# A minibinder along the strand of a predicted transcriptional regulator

The starting design is a 64-residue minibinder that lays its third strand against a strand of its target, a predicted transcriptional regulator from Pseudomonadota. All structures and binding effects described here come from computation, not from experiment.

Target sequence: MKNAEQSRCVIGIKGQTPDPDYPVDIWFDSLKSVTNVLSKENQQRLKVIAEQQPQSVTELAALTGRAVSNVSRTLKTLGKYNLVEMLSTKTMLSPKVIHQEFLVAVNNDK

Starting binder: EDEEEEFVRYIRVGDVVVEVEVRIKGDRITLYLRLRIKDLDGLEEYLEKEEELLEELKREIAAR

Predicted structure:
Amino acid sequence: MKNAEQSRCVIGIKGQTPDPDYPVDIWFDSLKSVTNVLSKENQQRLKVIAEQQPQSVTELAALTGRAVSNVSRTLKTLGKYNLVEMLSTKTMLSPKVIHQEFLVAVNNDK
Amino acid sequence: EDEEEEFVRYIRVGDVVVEVEVRIKGDRITLYLRLRIKDLDGLEEYLEKEEELLEELKREIAAR
Repeated sequence: MKNAEQSRCVIGIKGQTPDPDYPVDIWFDSLKSVTNVLSKENQQRLKVIAEQQPQSVTELAALTGRAVSNVSRTLKTLGKYNLVEMLSTKTMLSPKVIHQEFLVAVNNDK
Repeated sequence: EDEEEEFVRYIRVGDVVVEVEVRIKGDRITLYLRLRIKDLDGLEEYLEKEEELLEELKREIAAR
């Protein structure tokens, strides 16, 4: 059994043939969809979460200067793609970045 | 068809340097773009240049 690369996430594009040595962790419909999900704004969100470790969605909204509703929707999208998880404590639900490093696999095949 | 080759290239996009692992299997060229959260700022610019990168790699391979 191969060891999982816990700190690294392999992103693949649906329809492309994956390399068995680099099993895909997250599938996207296209390279464009990767850029849409990892937009500059969402990159900022991921950096704030990883570096400042907000303890709540409200704190993340305050740190980024965005409405709580906007941040909540962003976190839901990032969670759908396993980029962020929500960790529960006794009193709060806080976002955490799941992966710090990514390999985006792109090929010229269909 | 059964020929495989791997190597690494570093590509500069604006202020970001992206490590690209290249794997060639027959006619298939696969790029593994290594990105860290701190290095994501240039992703859109890099992806706009992806087509040029693939063409350069195809020419490099053909010249071997």

Binder residues Ile29, Leu31, Leu33, Leu35 and Ile37 make backbone hydrogen bonds along the target from Asn108 to Gln100. The binder's second strand faces a target loop bearing Asp19, Asp21 and Tyr22. The loop after the third strand, and the helix that follows, rest against the target's helical region.

Each candidate is compared with the baseline, the best design so far, and mutations are always in the binder.

## The paired strand and its surroundings

What happens with tyrosine in place of Leu33 and methionine in place of Leu47? Leu33 pairs through its backbone with target Val104, while Leu47 rests on target Leu31 and Thr35. Predicted binding is weaker. The binder adopts a different pose, with Tyr33 paired to target Asn108 and Met47 against target Leu31 and Lys32. The bulky ring may not suit the original alignment, though either mutation could contribute.

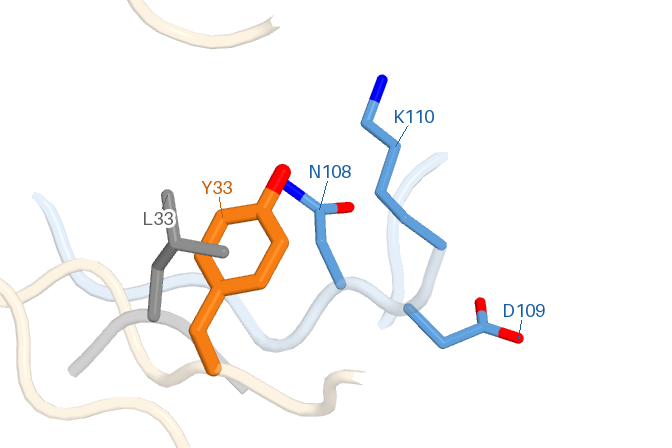
Tyrosine in place of Leu33 near target Asn108, Asp109 and Lys110, with the old binder laid onto the new pose (old side chain gray, new orange, target residues blue). In every panel, a dashed line is a polar contact in that particular model; the text goes by what most predictions agree on, which may be fewer bonds.

How does glutamate in place of both Arg34 and Leu40 fare? Arg34 forms a salt bridge with target Glu101 and touches Leu103, but lies near the like-charged target Arg8. Leu40 contacts target Gln43. The candidate underperforms in silico. Glu34 bridges to target Arg8 but now sits beside the negative Glu101, and Glu40 makes no lasting contact. Reversing the charge seems only to exchange one repulsion for another.

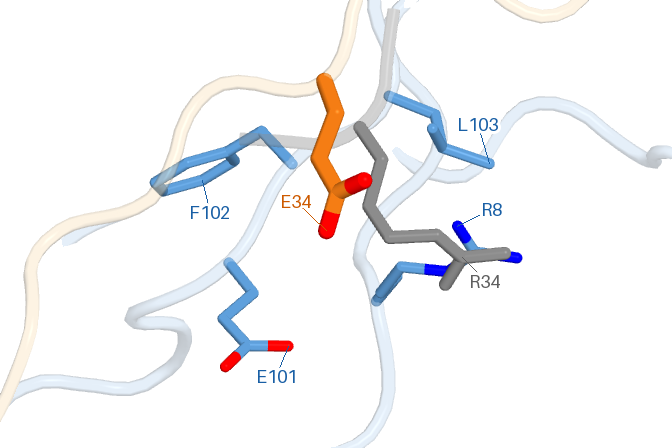
Glutamate in place of Arg34, with target Arg8, Glu101 and Leu103.

What about phenylalanine in place of Leu31 and methionine in place of Arg34? Leu31 pairs with the backbone of target Val106, and Arg34 bridges to target Glu101. These mutations are expected to reduce affinity. Phe31 keeps the pairing, and Met34 lies against target Arg8 and Leu103. Binder Arg36 takes over the salt bridge, which may be an incomplete substitute.

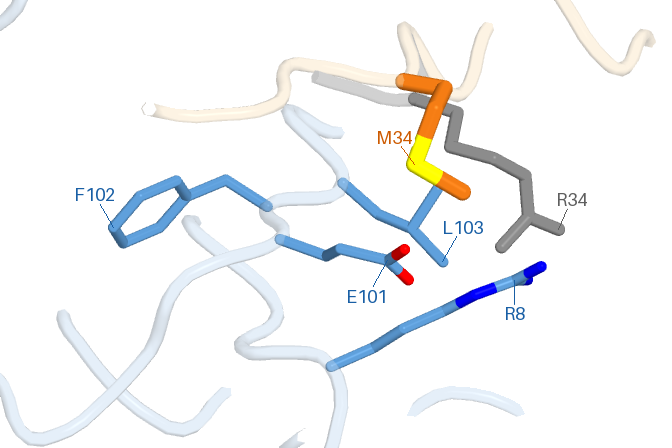
Methionine in place of Arg34, with target Arg8, Glu101 and Leu103.

What follows from asparagine in place of Arg28 and leucine in place of Arg34? Arg28 touches target Thr17 and Asn107 and pairs its charge with Asp109, as Arg34 does with target Glu101. The combination is predicted to be harmful. Asn28 and Leu34 still touch those acids but cannot form salt bridges, and binder Arg36 again steps in. Lost charge pairing is a likely cause.

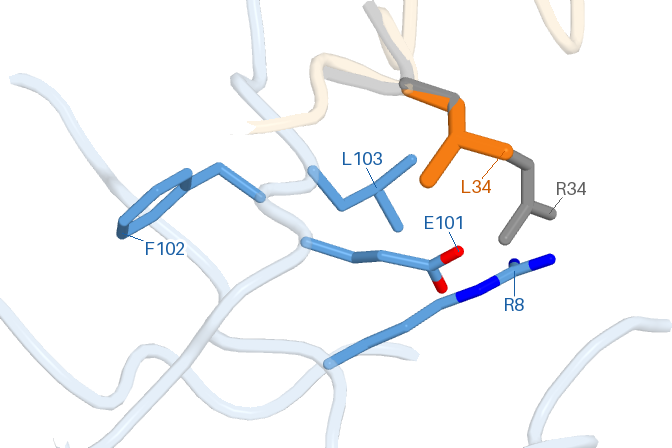
Leucine in place of Arg34, with target Arg8, Glu101 and Leu103.

What is the effect of valine in place of Ile29 and tryptophan in place of Tyr32? Ile29 hydrogen-bonds to target Asn108 through its backbone, and Tyr32 covers target Tyr22, Leu103 and Ala105. Predicted binding is far weaker. No reliable arrangement of the complex emerges, so there are no new contacts to interpret. Tryptophan may be too large for this site, but that is conjecture.

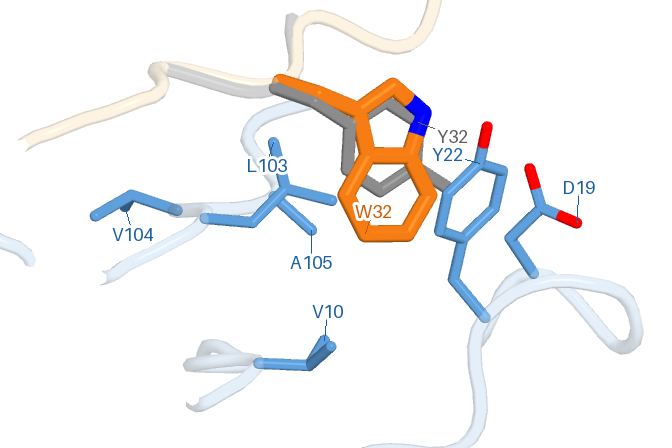
Tryptophan in place of Tyr32, with target Tyr22, Leu103 and Ala105.

## The binder's loop and the strands before it

How does the binder respond to arginine in place of Glu21, valine in place of Ile37 and glutamate in place of Leu40? Glu21 hydrogen-bonds to target Tyr22, Ile37 nestles among target Leu46, Lys47, Val97 and Gln100, and Leu40 meets target Gln43. The set is predicted to be damaging. The pose shifts, bringing Val37 to target Val104 and Glu40 to target Thr35, Ser39 and Lys40. Arg21 takes the salt bridges to target Asp19 and Asp21 that binder Arg23 held before. Leaving the pocket at position 37 plausibly contributes to the loss.

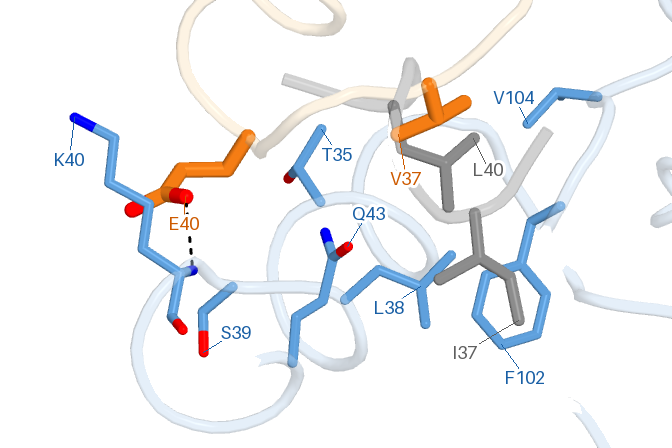
Valine in place of Ile37 and glutamate in place of Leu40 near target Thr35, Lys40 and Val104, with the old binder laid onto the new pose.

Does anything change with alanine in place of Leu31 and valine in place of Leu40? The old residues contact the backbone of target Val106 and target Gln43, respectively. The pair is predicted to be tolerated, with no clear gain, so the baseline stays. Ala31 keeps its backbone bond and Val40 still touches target Gln43. Position 31 appears to serve mainly through its main chain.

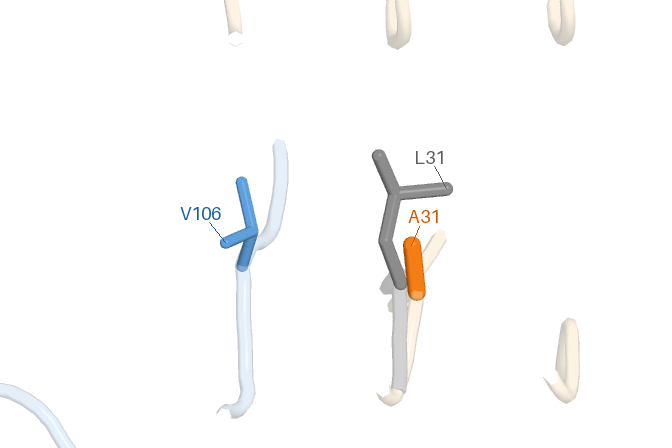
Alanine in place of Leu31, with target Val106.

What comes of phenylalanine in place of Glu21 and tyrosine in place of Leu35? Glu21 hydrogen-bonds to target Tyr22, and Leu35 pairs with the backbone of target Phe102. Predicted affinity falls. Phe21 finds no stable partner, and Tyr35 pairs with target Val104 in a shifted pose that also costs binder Ile29 its bonds to target Asn108. The strand has slipped out of register, perhaps to accommodate the ring.

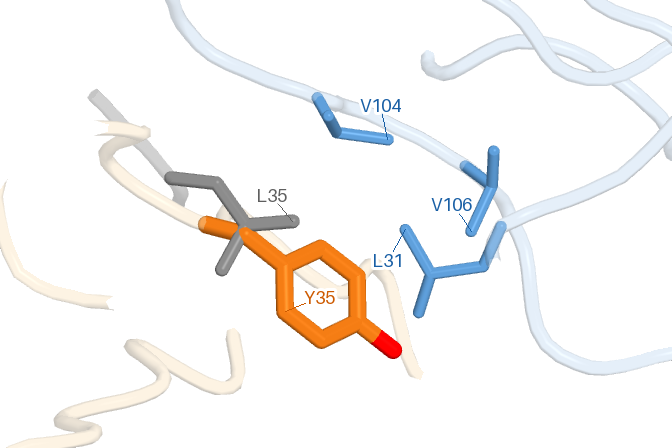
Tyrosine in place of Leu35 near target Leu31, Val104 and Val106, with the old binder laid onto the new pose.

What do asparagine in place of Arg36 and serine in place of Ile37 do? Arg36 only grazes target Gln100 and Glu101, whereas Ile37 sits against target Leu46, Lys47, Val97 and Gln100. This candidate underperforms the baseline in silico. Asn36 remains peripheral, and Ser37 keeps only the backbone bond to target Gln100. Binder Arg34 also loses its salt bridge. A small polar side chain probably leaves the nonpolar pocket unfilled.

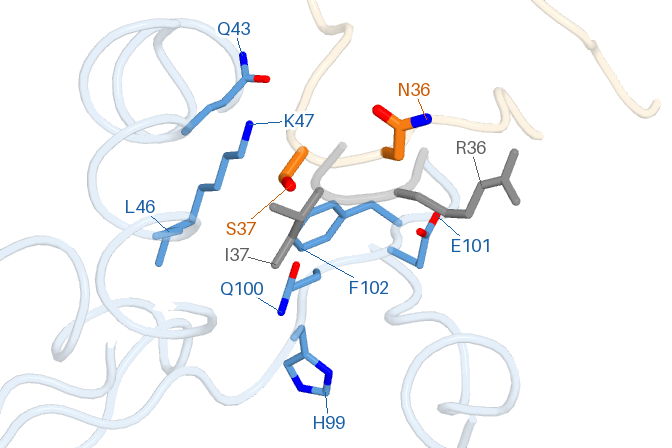
Serine in place of Ile37 and asparagine in place of Arg36, with target Leu46, Lys47, Gln100 and Glu101.

How do valine in place of Tyr32 and methionine in place of Leu40 perform? Tyr32 lies on target Tyr22, Leu103 and Ala105, and Leu40 reaches only target Gln43. Predicted binding is stronger, and both mutations enter the baseline. Val32 retains target Tyr22 and Leu103, while Met40 spans target Leu38, Gln43 and Phe102. Valine's preference for strands and methionine's flexible reach could both help.

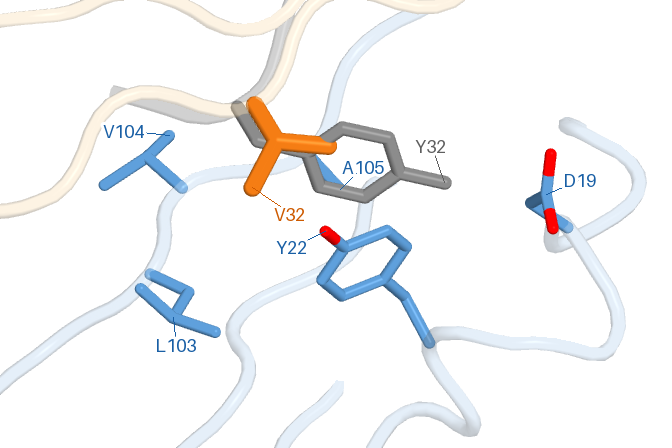
Valine in place of Tyr32, with target Tyr22, Leu103 and Ala105.

## Around target Asn108 and the acidic loop

What results from valine in place of Ile29 and lysine in place of Glu44? In this baseline, Ile29 both hydrogen-bonds to and leans on target Asn108, and Glu44 rests on target Thr35. The mutations are expected to lower affinity. Val29 keeps the hydrogen bonds but loses the packing, and Lys44 only brushes target Gln43. The two lost contacts may together explain the drop.

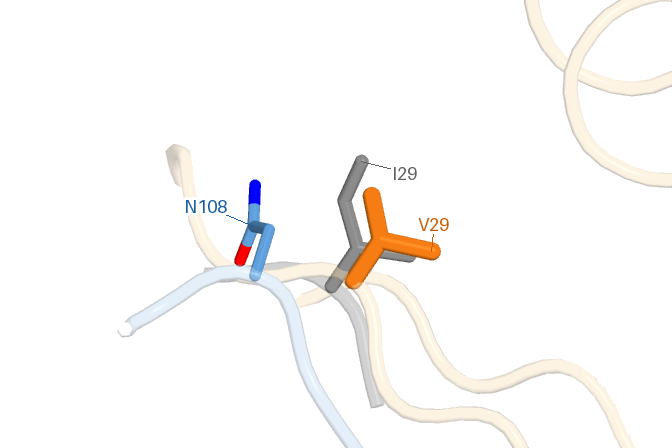
Valine in place of Ile29, with target Asn108.

Where do lysine in place of Arg23 and serine in place of Lys58 lead? Arg23 bridges to target Asp19 and Asp21 and touches Tyr22, while Lys58 lies against target Asn108. The candidate outperforms the baseline in silico and replaces it. Lys23 preserves the salt bridges with less packing, and Ser58 hardly reaches the target. The contacts do not explain the gain.

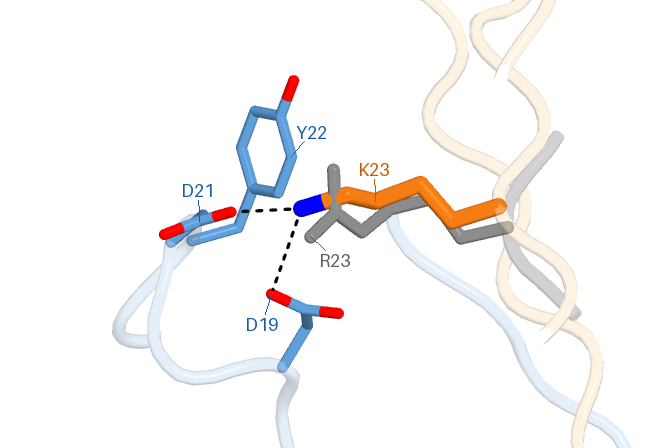
Lysine in place of Arg23, with target Asp19, Asp21 and Tyr22.

## The strand backbone and the binder's helix

What is predicted for histidine in place of Leu33 and aspartate in place of Lys38? Leu33 pairs with target Val104, and Lys38 skims target Lys47. Modelled binding is much weaker. His33 keeps the backbone bond and Asp38 has no consistent contact, while binder Asp41 loses a salt bridge to target Lys47. These changes seem modest for so large a drop, and a polar ring at 33 may disturb the binder's own packing.

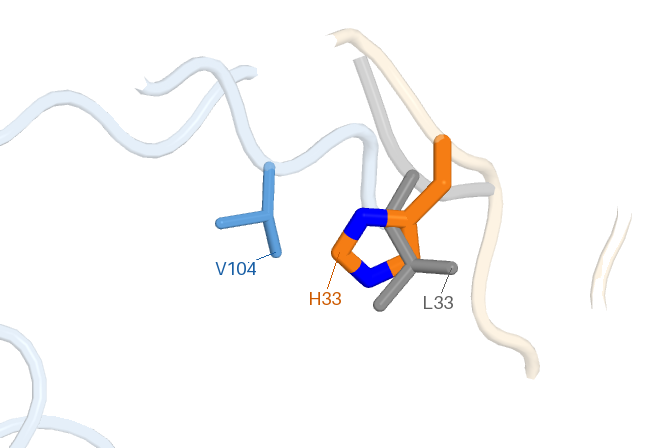
Histidine in place of Leu33, with target Val104.

What about glycine in place of Leu35 and phenylalanine in place of Arg36? Leu35 pairs with target Phe102, and Arg36 lightly touches target Gln100 and Glu101. The pair is predicted to be severely damaging. The complex cannot be modelled with confidence. Glycine makes strands flexible and offers no side chain to pack, so it may loosen the paired segment.

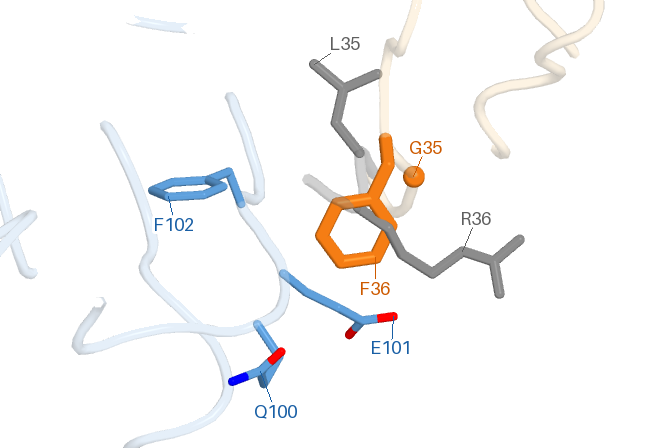
Phenylalanine in place of Arg36 and glycine in place of Leu35 near target Gln100, Glu101 and Phe102, with the variant laid onto the earlier design's pose.

How does a candidate fare with asparagine in place of Glu1, leucine in place of Ile37 and phenylalanine in place of Glu50? Glu1 makes no steady contact, Ile37 now touches target Leu46, Lys47, Val97 and Phe102, and Glu50 rests on target Val106. The set is expected to enhance affinity and becomes the baseline. Asn1 stays free, Leu37 holds target Leu46 and Lys47 and pairs with Gln100, and Phe50 covers target Val104 and Val106. A ring should suit those valines better than a carboxylate, though no mutation is tested alone.

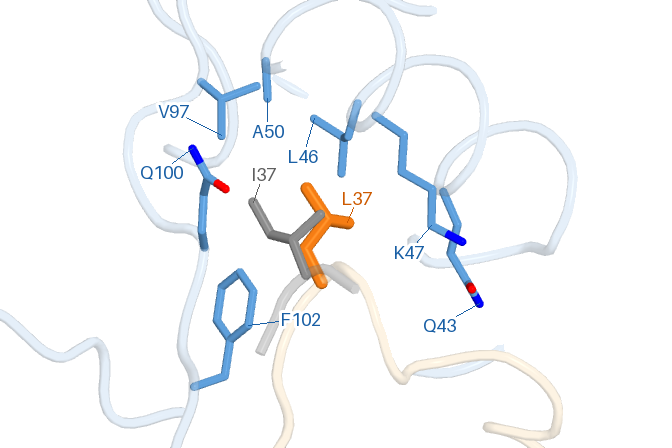
Leucine in place of Ile37, with target Leu46, Lys47 and Gln100.

What happens with arginine in place of Lys23, histidine in place of Leu47 and asparagine in place of Leu54? Lys23 bridges to target Asp19 and Asp21, Leu47 touches target Val34, and Leu54 lies on target Asn107 and Asn108. Predicted affinity drops sharply. Arg23 keeps the salt bridges, His47 moves to target Leu31, and Asn54 nearly loses contact. Binder Phe50 also leaves target Val104. Since earlier baselines carried Arg23, the more polar helix face is the likelier cause.

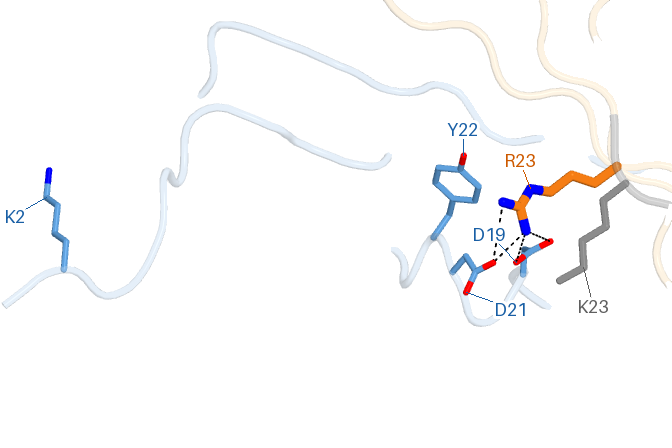
Arginine in place of Lys23, with target Asp19, Asp21 and Tyr22.

## The rim of the interface

What is the effect of isoleucine in place of Glu21 and tyrosine in place of Met40? Glu21 hydrogen-bonds to target Tyr22, and Met40 spans target Leu38, Gln43 and Phe102. The mutations are predicted to be harmful. Ile21 cannot make that hydrogen bond, and Tyr40 merely grazes target Gln43 and Lys47. The rigid ring seems unable to settle where methionine does.

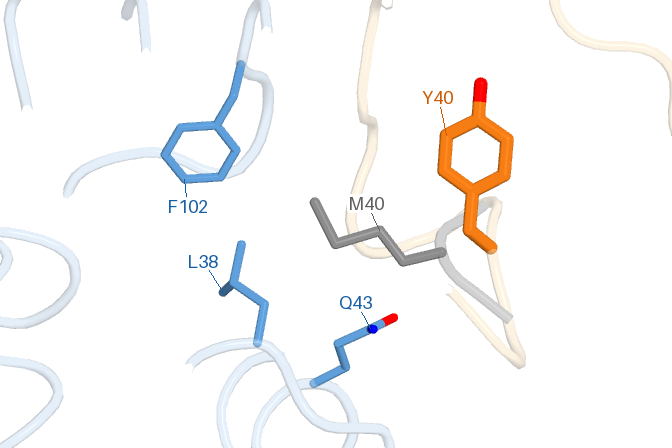
Tyrosine in place of Met40, with target Leu38, Gln43 and Phe102.

How do asparagine in place of Asp2 and valine in place of Lys25 compare? Neither old residue has a lasting contact with the target. The pair is predicted to be harmless but brings no clear benefit, and it is not kept. The new residues also stay off the interface, which probably explains why little changes.

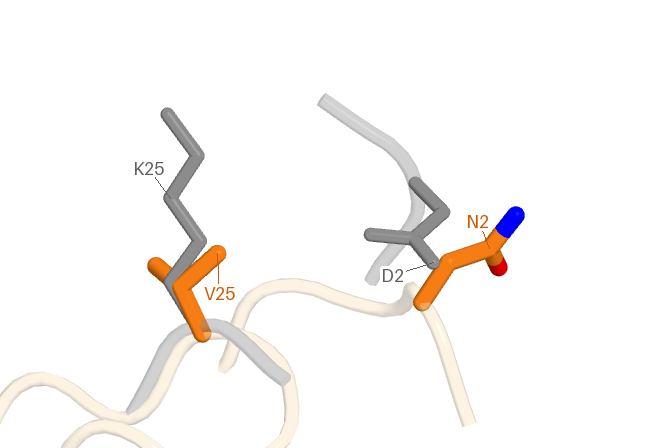
Asparagine in place of Asp2 and valine in place of Lys25, with no target residue close enough to be drawn.

## What the predictions favor

The best design carries Asn1, Lys23, Val32, Leu37, Met40, Phe50 and Ser58. Its interface is modelled with confidence, and its predicted binding is far stronger than that of the start.

Final binder: NDEEEEFVRYIRVGDVVVEVEVKIKGDRITLVLRLRLKDMDGLEEYLEKFEELLEELSREIAAR

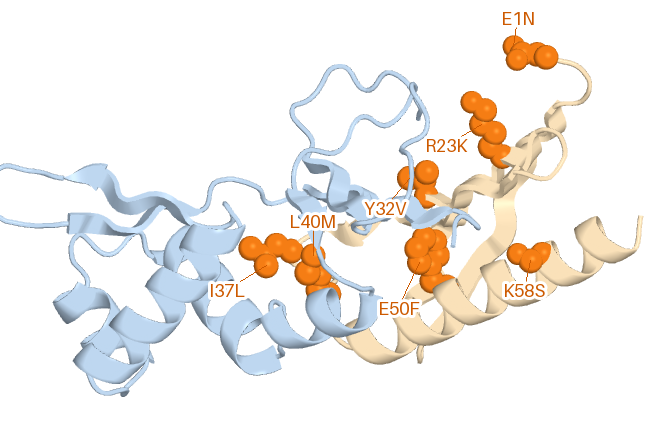
The whole final complex, with the target pale blue, the binder pale orange and side chains that differ from the start as orange spheres.

The predictions favor a binder strand that stays in register with target residues 100 to 108, paired through binder positions 29, 31, 33, 35 and 37. Isoleucine suits 29 and leucine suits 33 and 35, while 31 accepts alanine.

Nonpolar side chains support that pairing. On the binder, valine at 32 meets target Tyr22 and Leu103, leucine or isoleucine at 37 fills the pocket by target Leu46, and methionine at 40 reaches target Leu38 and Phe102. Leu47, Phe50 and Leu54 give the binder's helix a hydrophobic face. Positive charges at binder positions 23, 28 and 34 complement target Asp19 and Asp21, Asp109, and Glu101, respectively, and binder Glu21 hydrogen-bonds to target Tyr22.

Because the mutations come in groups, the cautions are inferences. The predictions argue against tryptophan at binder position 32, rings at 33 or 35, glycine at 35, smaller residues at 29 or 37, glutamate or tyrosine at 40, removing the arginine at 34, and polar replacements at 47 and 54.